Side-chain substitutions in a minibinder against an Amycolatopsis PABC domain-containing protein

Target, possibly one domain of the full protein: MIARMPDDRENVSAAALAELTPEQRKARLGLALLPLVQKHQPILAVHVTKRLLELDDDEVLALLENDSRLERKIDEATTELAHRQVERDAALRPEATGP

Starting binder, 72 residues: SNRSRRVRHFERLLLRSPIFLYIFRRMNAYSRAKADGGTSPEEVRRLEQEGLDAFAEFMKTSDAEDAAIADQ

Predicted complex (target, then binder):
């Protein structure tokens, strides 16, 4: 039975997370973040969420409760991911282009 | 702007990646089923577990592996 859905806060409470491995906690936090991130970055949401999960679990929990703070973090993560991809492209194709 | 151009470039690469599209579809399926209200609790739970598994595997992907995917 699907319960009311105010943003999965019951699934990411401190008590629920305490029983999980670090990897399981991050996956749970990622699933909770993902629909919120998708509102701002529909295509990049998975990668942005992965980047946001590099933050401490307490910081991620704070983002789940504060949409303005989350939006700012999404913008920061989006910029960093795009920059990383430019760097990866340069490393993969060093002879394909000039300076 | 250069920021917007770099973001669009990254988006285009991801949309060509079968591995990304697989993960993207799995995450979306869970999100839609959870929001739909008509999906059975057993199906929601299955989709949740599939999403957790896919996301956990994606969390292990390094930047180098992402670049190799973009080149294919």
């Amino acid at each position: 039975m699907i319960a009311r859905m105010p943003d999965d806060r019951e699934n990411v409470s401190a008590a629920a997370l305490a029983e999980l491995t670090p990897e399981q906690r991050k996956a749970r936090l990622g699933l909770a973040l993902l629909p919120l991130v998708q509102k701002h970055q529909p295509i990049l949401a998975v990668h942005v969420t992965k980047r946001l999960l590099e933050l401490d679990d307490d910081e991620v929990l704070a983002l789940l409760e504060n949409d303005s703070r989350l939006e700012r973090k999404i913008d920061e993560a989006t910029t960093e991911l795009a920059h990383r991809q430019v760097e990866r492209d340069a490393a993969l194709r060093p002879e394909a282009t000039g300076p | 702007s250069n920021r917007s151009r770099r973001v669009r470039h990254f988006e285009r690469l991801l949309l060509r990646s079968p591995i990304f599209l697989y993960i993207f579809r799995r995450m979306n399926a869970y999100s839609r089923a959870k929001a739909d209200g008509g999906t059975s609790p057993e199906e929601v739970r299955r989709l949740e577990q599939e999403g957790l598994d896919a996301f956990a595997e994606f969390m292990k992907t390094s930047d180098a592996e992402d670049a190799a995917i973009a080149d294919q």

The target site is mostly helical. Binder helix 1 lies against target I43, L44, H47 and the stretch from T78 to D89. Helix 2 meets target L31, L34, Q38 and I43, while helix 3 covers a patch including A27, V46, K50 and L53 and reaches toward R88.

All structures here, and every gain, loss or tie, are computed rather than measured. Each trial alters the best design so far and is compared with it.

Trial 1. Binder D71, at the end of helix 3, forms a salt bridge with target R93. Is D71→A predicted to be affinity-enhancing, affinity-reducing or affinity-neutral?

Result: Affinity-enhancing, as modelled, and it is kept. Alanine has no steady partner. Binder S62 gains contact with target K50, while binder M59, T61 and A67 lose contacts. These changes do not explain the gain.

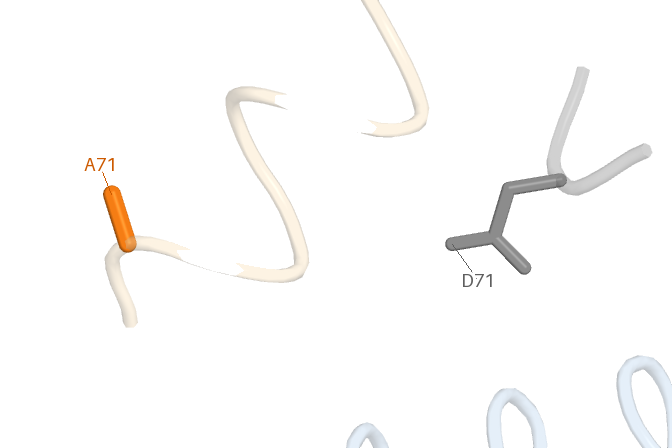
D71→A with the old binder overlaid on the new pose, old side chain gray and new orange; target residues are blue in close-ups, but none is near enough here. The close-ups each come from a single predicted structure, whose polar contacts are dashed; the text goes by what most predictions agree on, which may be fewer bonds.

Trial 2. Binder E65, in helix 3, rests against target R88 and pairs with its charge. Frankly, is E65→Y bad news for predicted binding?

Result: Yes, predicted binding suffers, so E65 stays. Tyrosine only grazes R88, and the lost salt bridge probably outweighs new contacts around helix 1.

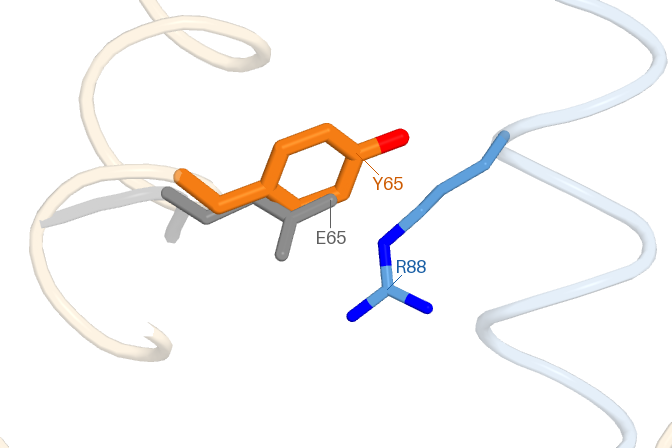
E65→Y beside target R88.

Trial 3. Binder D63, in helix 3, now forms a salt bridge with target K50. Quick check on D63→W: gain, loss or wash?

Result: A predicted loss, and D63 stays. Tryptophan finds no lasting contact, so it seems to give up a charge pair without putting its ring to use.

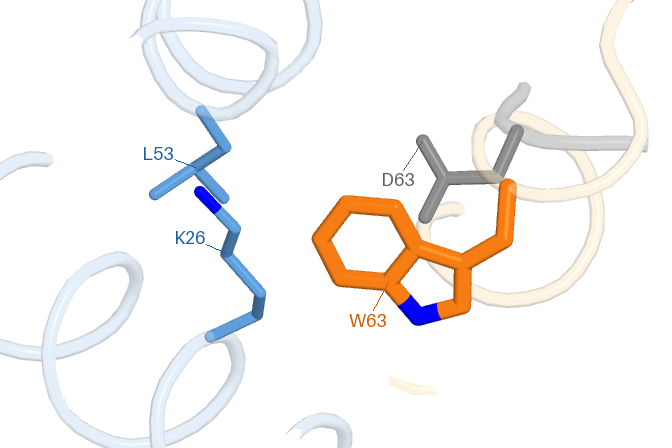
D63→W near target K26 and L53, with the old binder overlaid on the new pose.

Trial 4. Binder E11, in helix 1, touches target I43 and L44, and binder D66, in helix 3, pairs with target K50. Is E11→D + D66→L likely to make the binder stickier?

Result: No, it is predicted to be far less sticky, and the pair is dropped. The variant cannot be placed reliably on the target, and this trial alone cannot apportion the blame.

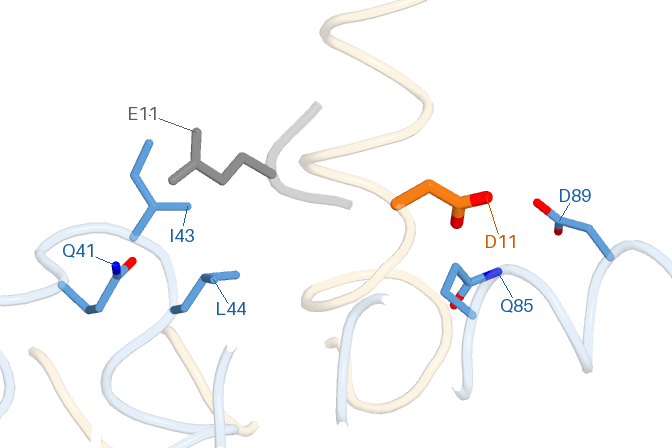
E11→D overlaid on the earlier pose, with target Q41, I43, L44, Q85 and D89.

Trial 5. Binder M27, in helix 2, touches target L34, and binder L52, in helix 3, sits against target A27, R28 and L31. Does M27→S + L52→G enhance, reduce or preserve predicted affinity?

Result: Predicted affinity falls sharply, with no trustworthy pose, and neither is kept. Removing two nonpolar side chains probably hollows out the interface, and glycine may also loosen the helix.

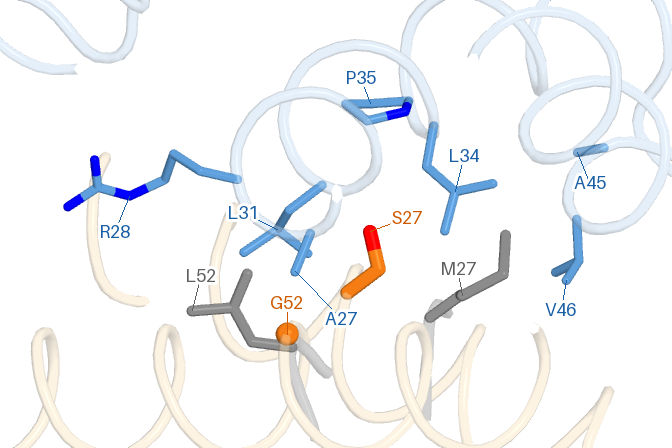
M27→S + L52→G among target residues including A27, R28, L31 and L34.

Trial 6. Binder L52 still spans target A27, R28 and L31. Is L52→I bad news for binding?

Result: No, the prediction is neutral, and L52 stays. Isoleucine touches only target L31, while binder D66 gains a salt bridge to target R88. A similar nonpolar side chain appears sufficient here.

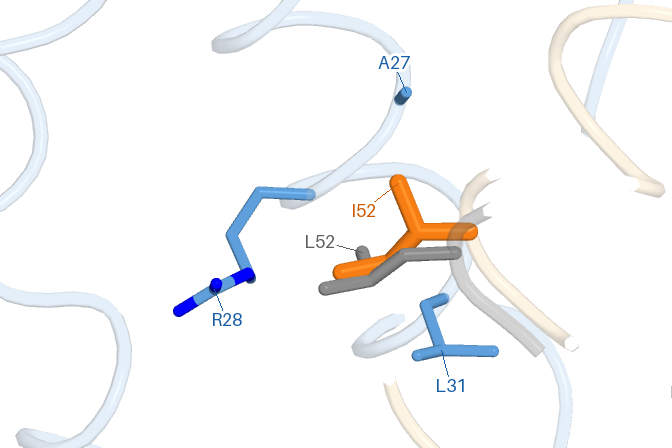
L52→I with target A27, R28 and L31.

Trial 7. Binder L13, in helix 1, leans on target Q85. Is L13→R a gain, a loss or a wash?

Result: A computed wash, so L13 remains. Arginine keeps the Q85 contact and adds a salt bridge to target D89. The cost of drawing charges out of water may cancel their attraction.

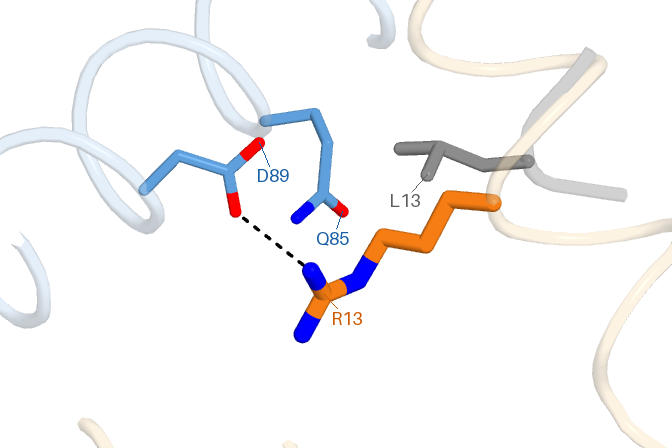
L13→R with target Q85 and D89.

Trial 8. Binder S31, in helix 2, only brushes target P35 and Q38. Is S31→H likely to make the binder stickier?

Result: Yes, it is expected to be stickier, and it is carried forward. Histidine settles against P35, plausibly filling space that serine is too short to reach.

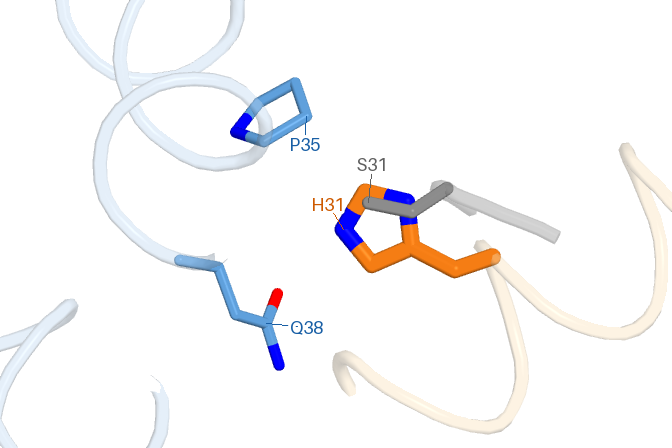
S31→H with target P35 and Q38.

Trial 9. Binder M59, in helix 3, lies along target K50. How would you categorise M59→E: affinity-enhancing, affinity-reducing or affinity-neutral?

Result: Strongly affinity-reducing in the prediction, so M59 stays. Glutamate still touches K50 but forms no salt bridge. The contacts hardly explain the drop; perhaps a charge sits poorly beside the lysine's nonpolar stem.

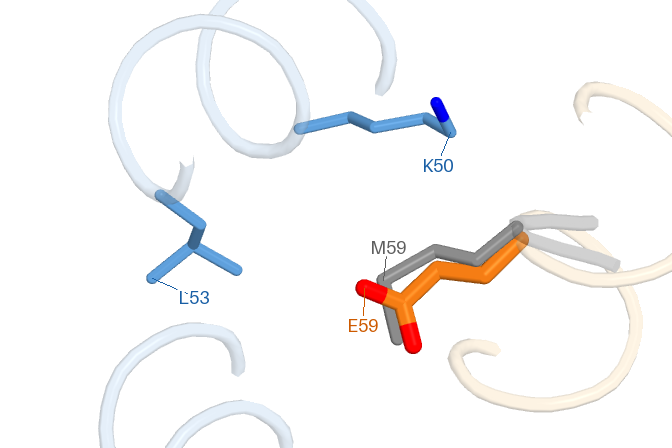
M59→E with target K50 and L53.

Trial 10. Binder V7, in helix 1, contacts target T78, and binder E48, in helix 3, sits near the like charge of target E10. Does V7→S + E48→D spell trouble for binding?

Result: Yes, modelled binding suffers, and both are dropped. Aspartate forms a salt bridge with target R28, but serine loses T78, the pose shifts, and binder R3 loses its hydrogen bonds. A loosened helix 1 could be responsible, though neither substitution is isolated.

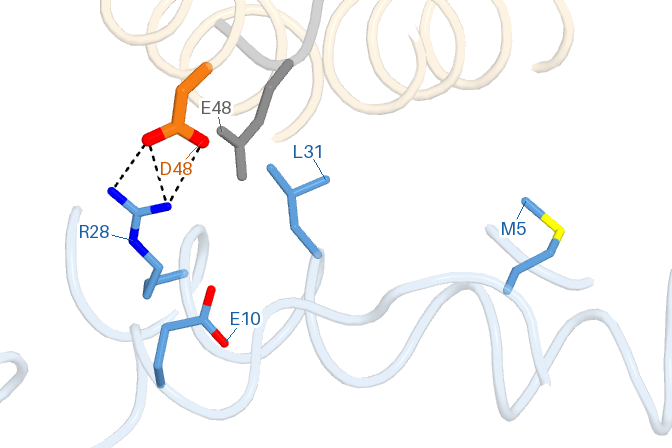
E48→D with target M5, E10, R28 and L31.

Trial 11. Binder E48 remains close to target E10. Quick check on E48→M: gain, loss or wash?

Result: A large predicted loss, and E48 stays. Methionine reaches target L31, but binder R3 loses its bond to target D75, and binder F20 leaves target H47. The acid may be useful despite its like-charged neighbour, perhaps because target R28 is also near.

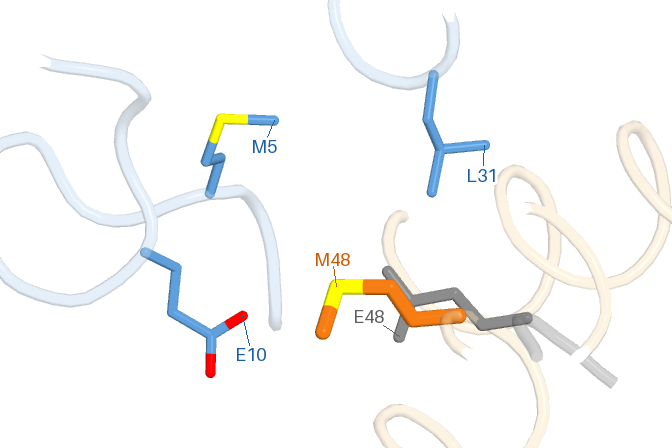
E48→M with target M5, E10 and L31.

Trial 12. Binder Y30, in helix 2, covers target L31. Is Y30→V likely to tighten the binder's hold?

Result: No, the predicted hold is much weaker, so Y30 stays. Valine makes no steady contact, and binder R3 and F20 lose the same contacts as in trial 11. Valine is probably too short to replace the ring.

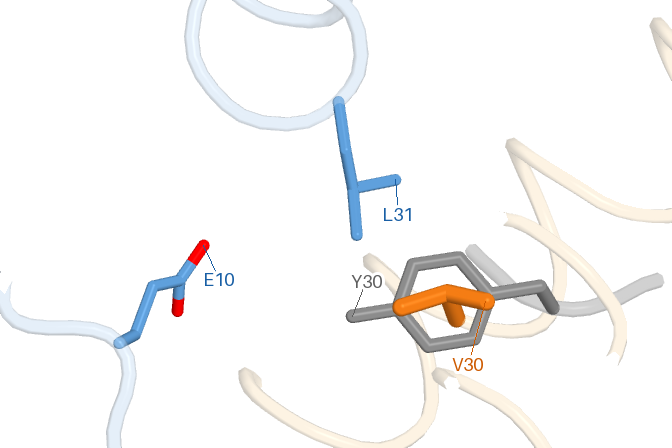
Y30→V with target E10 and L31.

Trial 13. Binder H31 rests on target P35. Does H31→Y raise, lower or preserve predicted affinity?

Result: It lowers predicted affinity, and H31 stays. Tyrosine touches target L31, L34 and P35 and hydrogen-bonds to the L31 backbone. These added contacts do not account for the decline, though the larger ring may fit less comfortably.

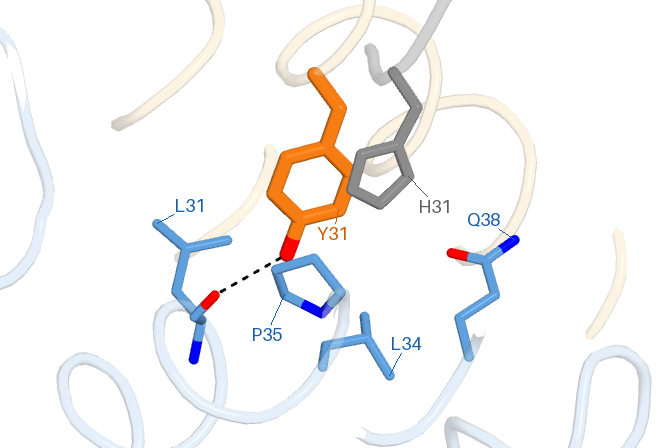
H31→Y with target L31, L34, P35 and Q38.

Trial 14. Binder D66, in helix 3, now only skims target R88. Honestly, is D66→L bad news for binding?

Result: No, good news: predicted binding rises, and L66 is kept. Leucine lies against target H47 and R88, with a backbone hydrogen bond to Q85. Binder D63 pairs with target R88, while binder N28 loses its bond to target Q38. Better nonpolar packing probably helps. This also casts suspicion on E11→D in trial 4, although the binder has since changed.

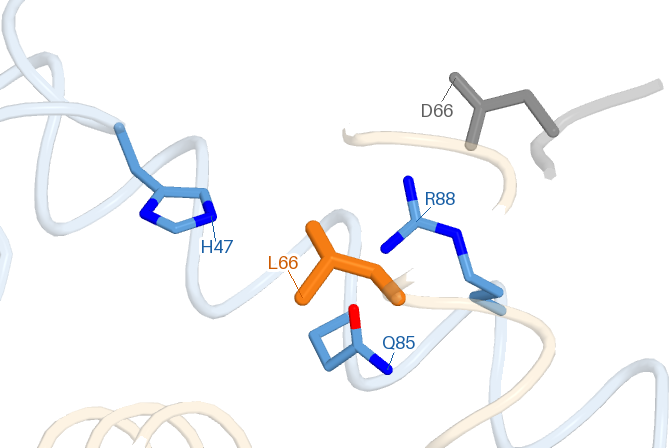
D66→L with target H47, Q85 and R88, the old binder overlaid on the new pose.

Trial 15. Binder R6, early in helix 1, touches target V86. Is R6→P a gain, a loss or a wash?

Result: A predicted wash, so it is not adopted. Proline keeps V86, and binder V7 gains target A82, while binder R3 loses its hydrogen bonds. Proline is often tolerated near the start of a helix, which may apply here.

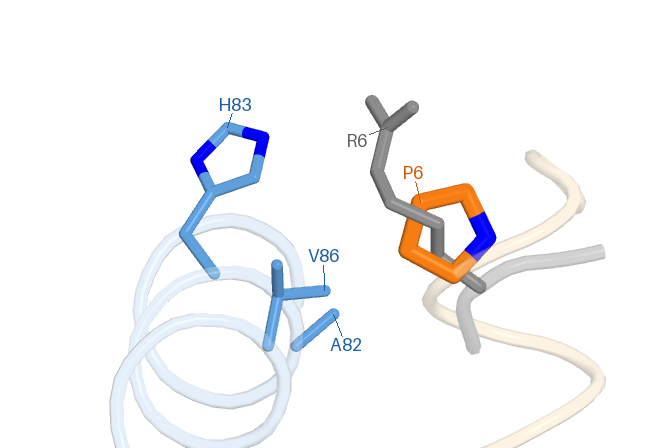
R6→P with target A82, H83 and V86.

Trial 16. Binder R6 contacts target V86, and binder F24, in helix 2, now meets target L34, Q38, A45 and V46. Is R6→P + F24→N likely to make the binder stickier?

Result: Yes, it is predicted to be stickier, and both are kept. Proline nestles against target A82, H83 and V86, while asparagine scarcely reaches Q38 and V46. Binder N2 replaces R3 in bonding to target T79, and binder H9 bonds to target D89. Since proline alone is neutral, F24→N appears to matter, by itself or with proline. Removing the bulky ring may let the binder seat better.

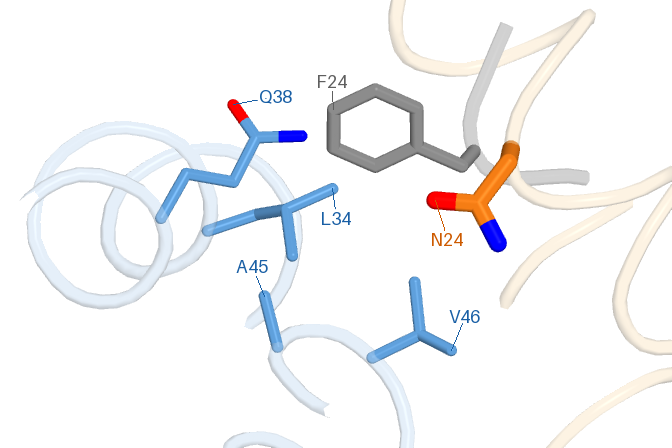
F24→N with target L34, Q38, A45 and V46.

Trial 17. Binder F10, in helix 1, sits among target L44, H47, L81 and Q85, and binder M59 now touches target K26, A27 and K50. Is F10→A + M59→R affinity-enhancing, affinity-reducing or affinity-neutral?

Result: Affinity-reducing, as computed, and neither is kept. Alanine touches only target A82, and arginine only target K26. Other helix 1 residues gain contacts, apparently too little to compensate. Either substitution could be responsible.

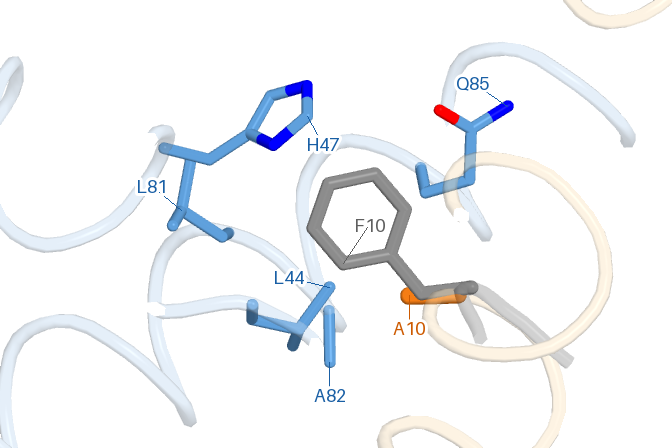
F10→A with target L44, H47, L81, A82 and Q85.

The best design overall comes from trial 16 and carries R6→P + F24→N + S31→H + D66→L + D71→A. It ranks far above the start, and its interface is predicted with confidence.

Final binder: SNRSRPVRHFERLLLRSPIFLYINRRMNAYHRAKADGGTSPEEVRRLEQEGLDAFAEFMKTSDAELAAIAAQ

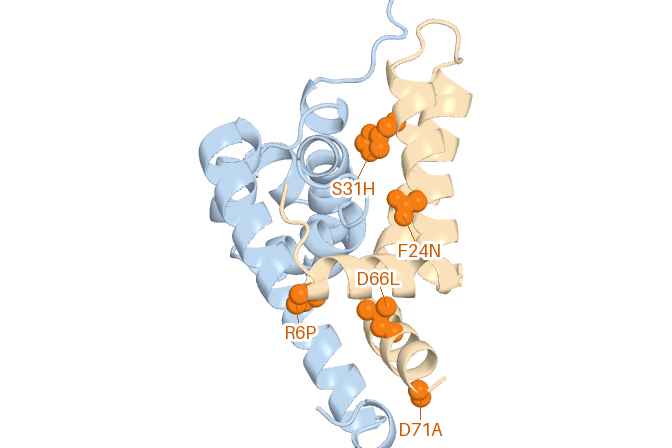
The final complex, with the target pale blue, the binder pale orange and side chains that differ from the start as orange spheres.

The predictions favor a largely nonpolar interface across all three binder helices. Binder F10 sits between target L44, H47 and L81, binder F20 and F58 cover target V46 and H47, and binder F55 meets target G30, T49 and L53. Around target L31, they favor an aromatic ring at binder position 30, leucine or isoleucine at 52, and probably methionine at 27. Elsewhere on the binder they prefer histidine at 31, methionine at 59, leucine at 66, alanine at 71, and asparagine at 24 alongside proline at 6. Acids suit binder positions 48, 63 and 65, near target R28, K50 and R88, and glutamate is the safer choice at binder position 11.

The predictions argue against trading those acids for bulky uncharged residues, putting a charge at binder position 59, or shrinking the side chains around target L31. They also give no automatic reward for extra contacts, as arginine at binder position 13 and tyrosine at 31 show.